# Nanobody design against an actinomycete peptidase C39-like protein

The surface covered by this nanobody combined a hydrophobic patch of tryptophans, prolines and leucines with several arginines, drawn from loops, strands and helices. It belonged to a Peptidase_C39-like family protein from Actinomycetes, and the sequence used may be only one domain of it. All structures and binding outcomes described here came from computation, not from experiment.

Target sequence: MIAPDGLPWGRLKQPDRLSCGAAVLVVARMLSDEVYAGRVLPRFAEEVLATHREVVGWWPRALGTPPWALLRHLPGRHRLTRPDFAAVLAAAEHDPVPVYVGTRVLPRHVVLVVAAAHGTWVVYDPARGGLVTVDAEQHAQDRLPFGRWHHAWWALVPRATPGARPRTR

Starting nanobody (VHH): ELQLVESGGGLVQAGGSLTVSCAASGDTGNINVMGWSRQAPGKERELVAEIDAEGDTDYADTVKGRFTISRDNAKNTLYLQMNSLKPEDTAMYYCAALRIRDVEFEYHWGQGTQVTVSG

This is the structural model for those sequences.
Amino acid sequence: MIAPDGLPWGRLKQPDRLSCGAAVLVVARMLSDEVYAGRVLPRFAEEVLATHREVVGWWPRALGTPPWALLRHLPGRHRLTRPDFAAVLAAAEHDPVPVYVGTRVLPRHVVLVVAAAHGTWVVYDPARGGLVTVDAEQHAQDRLPFGRWHHAWWALVPRATPGARPRTR
Amino acid sequence: ELQLVESGGGLVQAGGSLTVSCAASGDTGNINVMGWSRQAPGKERELVAEIDAEGDTDYADTVKGRFTISRDNAKNTLYLQMNSLKPEDTAMYYCAALRIRDVEFEYHWGQGTQVTVSG
Repeated sequence: MIAPDGLPWGRLKQPDRLSCGAAVLVVARMLSDEVYAGRVLPRFAEEVLATHREVVGWWPRALGTPPWALLRHLPGRHRLTRPDFAAVLAAAEHDPVPVYVGTRVLPRHVVLVVAAAHGTWVVYDPARGGLVTVDAEQHAQDRLPFGRWHHAWWALVPRATPGARPRTR
Repeated sequence: ELQLVESGGGLVQAGGSLTVSCAASGDTGNINVMGWSRQAPGKERELVAEIDAEGDTDYADTVKGRFTISRDNAKNTLYLQMNSLKPEDTAMYYCAALRIRDVEFEYHWGQGTQVTVSG
């Protein structure tokens, strides 16, 4: 596992409008596998585009990346859940958590909660290529800082492996 | 249960125009995305056009500028206006709808309407 401040977040921008889910998937793999991260970092855009072609089947383009594509391809097991702030905060202490965001009517974008810090989500946003923080009030009031995407739709919360021990980092 | 029925397909000459329709009935509330796909003989099904609940549209590059998707909420009817038709537009055209219920997804499909472009 790579610590969240061990990646050059500003260089990890999604290469096009439709690839945010693939970018989140690639970054989640990089955080869990240092050899992969080293290999992919100089070719991040190419890896994201290849991942996008591999994981996206039929799904309305207006909704971006289907959640089951992320569930199938993320390292470790996850559940699609409502985006409870405290549950995501607790999960992010151990593993990255993808979160779908959008308008109140539609999910439009995927971000990755990569750490919990002082009661906040530390979030990678592939649209900008960087980290931003989200507090509970922003979440509760639909004021998420992802451009037009102020509302949280879903979280992909990691499932605990029976008998597994938390990783020390 | 949501039902989707396409109509308006037929034979048209190249360069011509045609409108296909999709009537939605039954449980028609809260549909998040509706759209048109097509499948020509021996080819994979491809997205043609989509319109979402916020009114935003998206088109396949092969039809952009020639086709227009629209929706009449009062009639629960989806339209695809097809202009400047080409023989390669010949296909079975399918209406589709997606509804999101919390963490579940409902897909609904029509039976299709045939569009044949001659010439």

Numbering is sequential along each chain and follows no antibody scheme. Every mutation was in the nanobody, and each variant was built on and compared with the template, the best design up to that point.

## CDR3, CDR1 and the target's strands

D102R reversed the charge of a CDR3 aspartate that lay against target R82 in a salt bridge and whose backbone hydrogen-bonded to target W154. The variant was far less likely to bind, by the model, and was dropped. It could not be placed reliably on the target, but repulsion between the two arginines was a plausible cause.

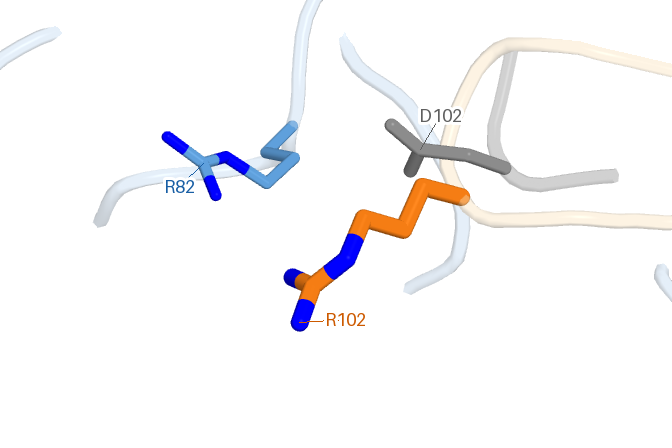
D102R beside target R82, with the old side chain in gray, the new one in orange and the target in blue. The close-ups each come from a single predicted structure, whose polar contacts are dashed; the description keeps to bonds found in a majority of the models.

N32A shortened a CDR1 asparagine that hydrogen-bonded to the backbone of target V105 and rested on target L106. The mutation was predicted to be harmless, though no improvement, and was not kept. Alanine only grazed target L106, and some packing on target R61 and W68 was lost elsewhere. The hydrogen bond apparently contributed little.

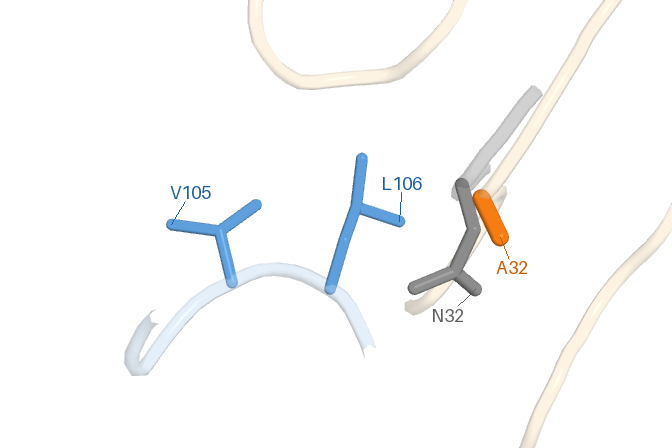
N32A with target V105 and L106.

I100L swapped in an isomer of the CDR3 isoleucine that sat against target P107, W153 and W154. The predicted effect was negative, so the template stood. No dependable structure emerged to explain this. Since leucine has the same size and differs in where it branches, shape probably mattered here.

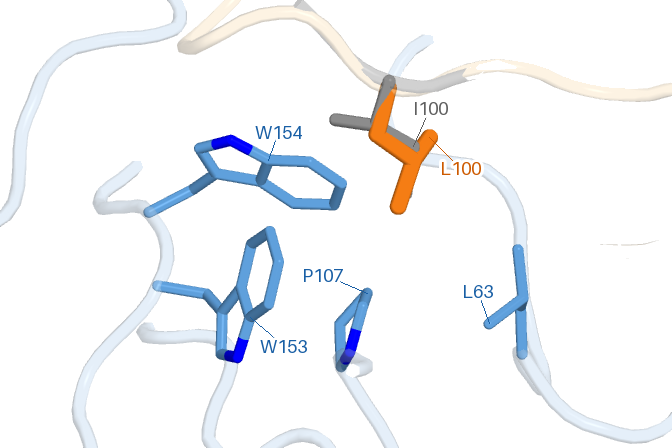
I100L among target L63, P107, W153 and W154.

I100M put a flexible, unbranched side chain in place of the same isoleucine, beside the same target proline and tryptophans. This variant was predicted to bind more weakly and was set aside. Its position on the target was also uncertain. Together, the two results suggested that the site preferred the compact, beta-branched isoleucine and that hydrophobicity alone was not enough.

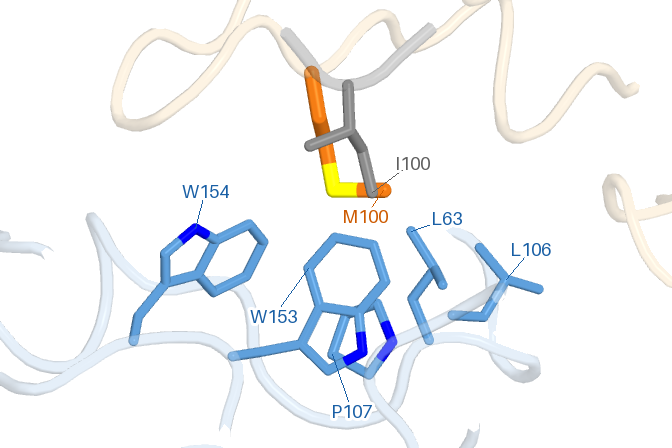
I100M among target L63, L106, P107, W153 and W154.

N32V/F105M changed the asparagine beside target V105 and L106, along with a CDR3 phenylalanine that touched target W59, P67, W68, L80 and W154. Predicted binding was about the same, and the template was unchanged. Nanobody V32 packed against target L106 without the hydrogen bond, while M105 retained contact with target W59, P67 and W154. Methionine seemed an adequate substitute for the ring, although it was not tested alone.

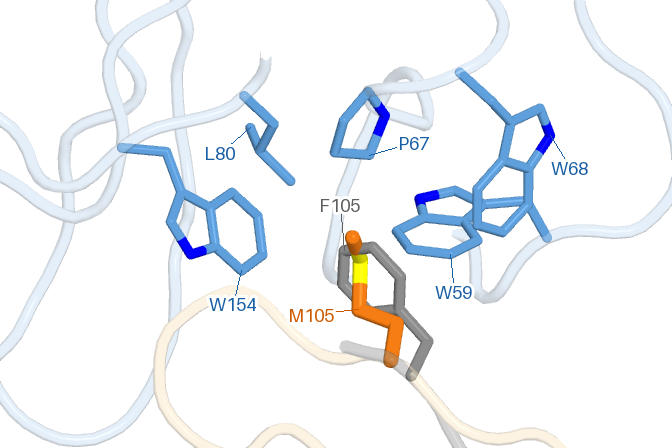
F105M with target W59, P67, W68, L80 and W154.

## CDR2, CDR3 and the target's arginines

D56M/V103L replaced a CDR2 aspartate salt-bridged to target R108 and a CDR3 valine lying on target L80 and T81. The pair was expected to help, and this variant became the template. Nanobody M56 scarcely reached target R108, whereas L103 kept the valine's contacts and extended to target R82, against which nanobody D102 no longer packed. Leucine's longer reach may have improved the fit, but neither mutation could be credited separately.

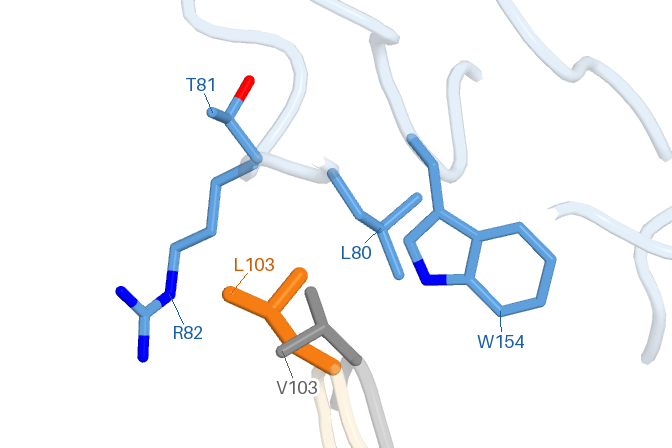
V103L with target L80, T81, R82 and W154.

D58Y/Y59W/L98F/F105M altered two loops. In the template's CDR2, D58 formed salt bridges with target R17 and R61, and Y59 brushed target R61. In CDR3, L98 touched target W59, P60 and L63, and F105 touched target W59, P67, L80 and W154. The variant was predicted to bind more tightly, and all four mutations were carried forward.

The new Y58 lay against target R61 without the salt bridges, and the nanobody's W59 made no lasting contact. F98 kept the leucine's partners, M105 lost target L80, and nanobody Y107 gained target P60. Tyrosine rings pack well against arginine, which may have offset the lost charge pairing, but the contacts did not single out a cause.

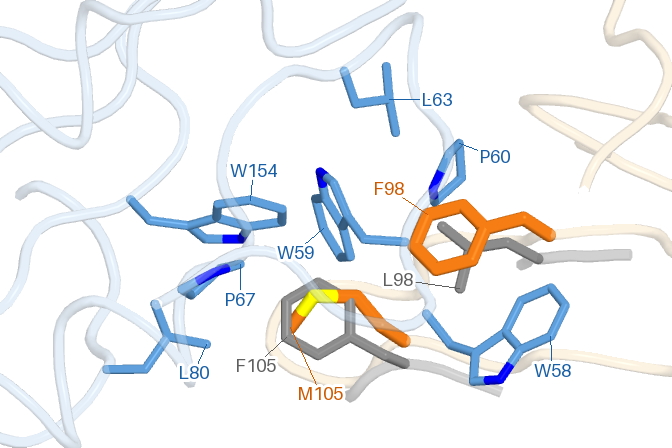
F105M and L98F with target W58, W59, P60, L63, P67, L80 and W154.

E50W placed tryptophan where a CDR2 glutamate rested on target P60 and R61 and hydrogen-bonded to the backbone of target R61 and A62. It was predicted to be very harmful and was discarded. The tryptophan touched only target P60, and nanobody L47, F98 and M105 each lost packing on target residues 59 to 61. A bulky indole cannot accept hydrogen bonds as a carboxylate does, and it probably disturbed its neighbours as well.

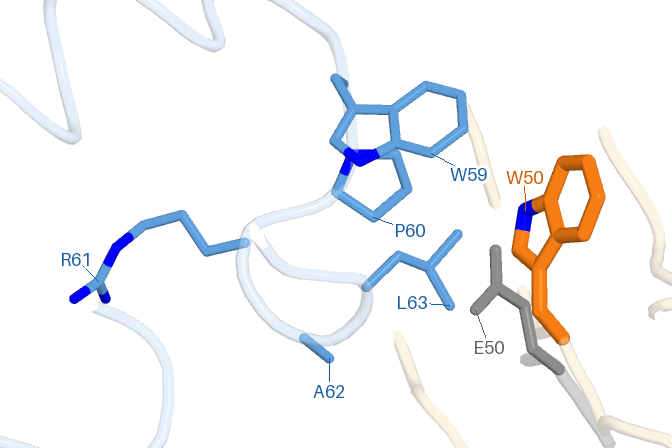
E50W with target W59, P60, R61, A62 and L63.

Y58D/F98L/L103V/M105V restored three starting residues and put valine at 105. Beforehand, Y58 contacted target R61, F98 target W59, P60 and L63, L103 target L80 to R82, and M105 target W59, P67 and W154. By the model, the variant was less likely to bind, and it was not adopted. D58 regained its salt bridges, and positions 98 and 103 kept their partners, while the valine at 105 traded target P67 for W68. The smaller side chains may have filled the interface less well, though their effects could not be separated.

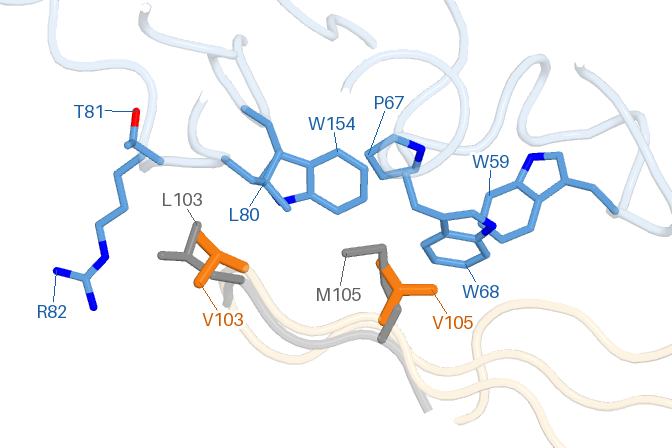
M105V and L103V with target W59, P67, W68, L80, T81, R82 and W154.

A96M enlarged an alanine at the base of CDR3 that had no consistent contact with the target. The predicted effect was neutral, and alanine stayed. Methionine made no stable contact either, which probably explained why it mattered so little.

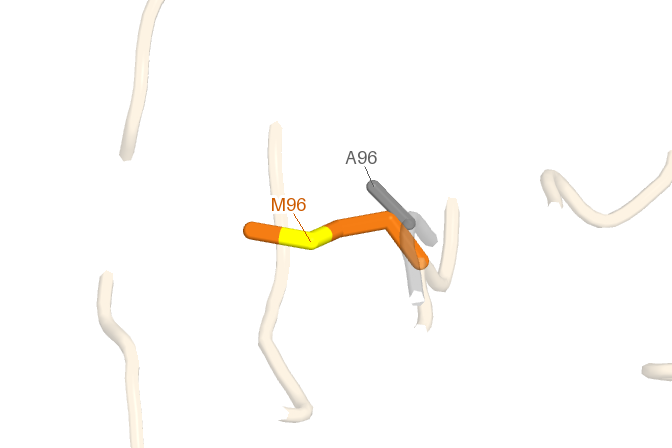
A96M, with no target residue near enough to be drawn.

D52S/A53E/Y58G/D102N changed three CDR2 residues and one in CDR3. D52 lay on target L106 and paired with target R108, A53 lightly touched target V105 and L106, and Y58 rested on target R61. D102 still held target R82 and W154. The combination was expected to hurt badly and was rejected. No trustworthy arrangement of the complex was obtained. Removing salt-bridging carboxylates and an aromatic ring could account for this, as could the new glutamate.

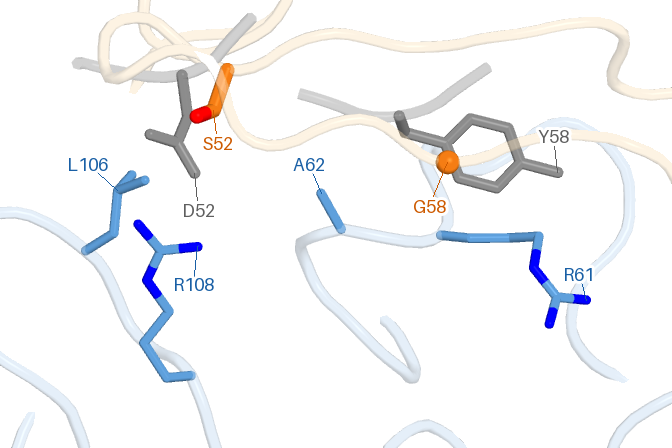
D52S and Y58G with target R61, A62, L106 and R108.

## The target's W58–P60 loop

F98L, by itself, returned leucine to the CDR3 position where phenylalanine contacted target W59, P60 and L63. The predicted effect was positive, making this the new template. L98 touched only target L63, but in the framework S37 gained target W58 and L47 gained target W58 and W59. Nanobody V33 and E54 lost some packing. The smaller residue may have let the framework settle closer to the loop. The result also suggested that L98F had not driven the gain of the variant that introduced it.

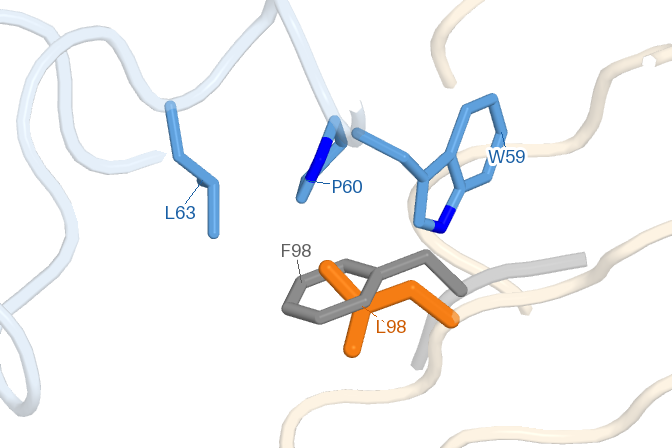
F98L with target W59, P60 and L63.

Y107S removed a CDR3 ring that lay against target W59, P60 and W68. The mutation was predicted to be helpful and joined the template. Serine both touched and hydrogen-bonded to target W59. Elsewhere, nanobody Y58 gained a hydrogen bond to target R108, while L47 left target W58 and W59. A short polar side chain probably gave target W59 room as well as a bonding partner.

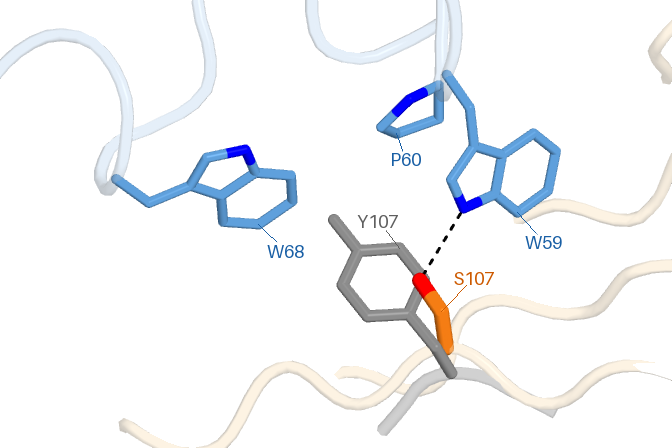
Y107S with target W59, P60 and W68.

## CDR2 beside target V105 and R61

A53D added a charge to the CDR2 position that just reached target V105 and L106. The variant was predicted to bind much more weakly, and the template was retained. Aspartate made the same marginal contacts, but nanobody N32 lost its hydrogen bond and V33 shifted from target W59 and A62 to P60 and L63. Since that bond had seemed dispensable earlier, the likelier cost was a carboxylate next to hydrophobic target residues and between the nanobody's acidic D52 and E54. The variant containing A53E fitted this reading.

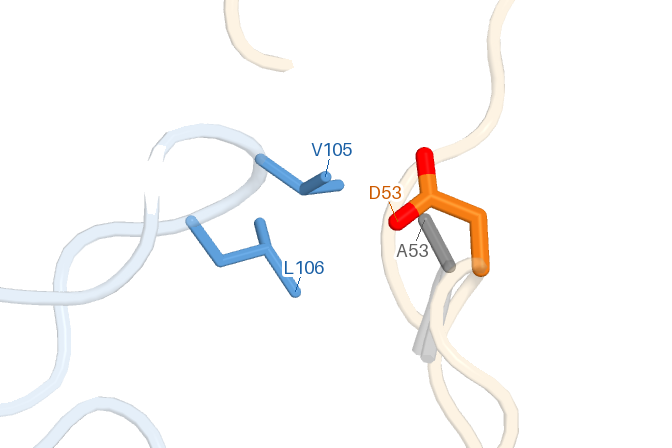
A53D with target V105 and L106.

M34Q/Y58G replaced a CDR1 methionine that grazed target W59 and the tyrosine that covered target R61 and A62 and hydrogen-bonded to target R108. The predicted effect was strongly negative, so neither was kept. Neither new residue held a contact with the target, and target W59 lost its packing with nanobody E50 and its hydrogen bond to S107. Loss of the ring was a plausible cause, but M34 usually points into a nanobody's core, so glutamine there may also have contributed.

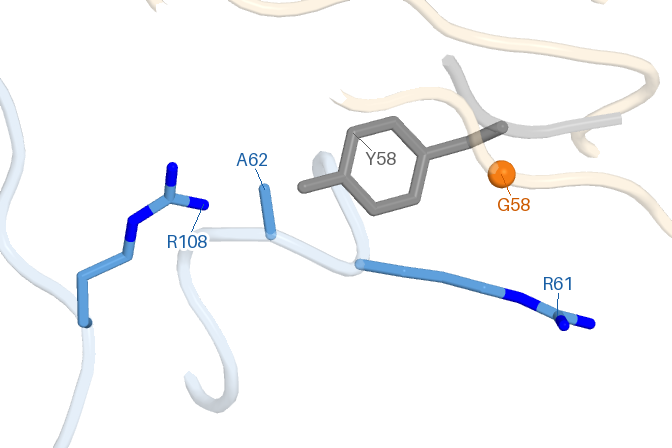
Y58G with target R61, A62 and R108.

## The whole interface

The best design was the template produced by Y107S. It carried D56M/D58Y/Y59W/V103L/F105M/Y107S, had a confidently modelled interface, and was predicted to bind far more tightly than the starting nanobody.

Final sequence: ELQLVESGGGLVQAGGSLTVSCAASGDTGNINVMGWSRQAPGKERELVAEIDAEGMTYWADTVKGRFTISRDNAKNTLYLQMNSLKPEDTAMYYCAALRIRDLEMESHWGQGTQVTVSG

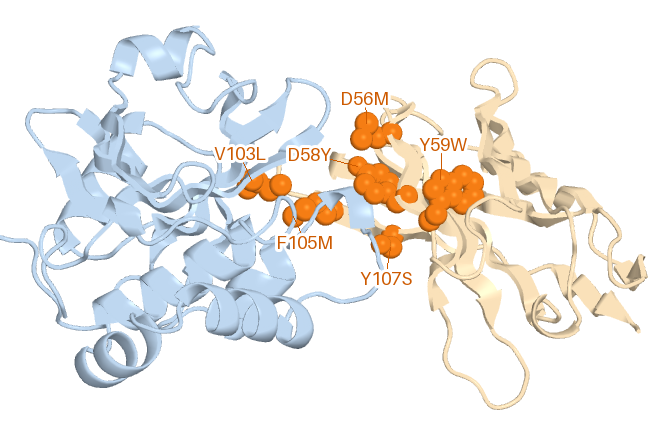
The final complex, with the target in pale blue, the nanobody in pale orange and side chains that differ from the start as orange spheres.

The predictions favored a binder with carboxylates in specific places: E50 against the backbone of target R61 and A62, and D102 against target R82. Nanobody D52 and E54 also paired with target R108, though neither was tested alone. Not every salt bridge appeared necessary, since variants that gave up those at positions 56 and 58 improved, leaving a tyrosine at 58 that spanned target R61 and R108.

On the hydrophobic patch, the predictions favored fit over bulk: isoleucine at 100 against target P107 and W154, leucine over phenylalanine at 98, and serine over tyrosine at 107. Framework S37, R45 and W109 covered target W58. Nanobody L103 and M105 supplied further packing, although, like Y58, they were supported only in combinations. Positions 32 and 96 tolerated the substitutions tried. By the model, the changes to avoid were a positive charge at 102, a bulky aromatic at 50, an acid at 53, and leucine or methionine at 100.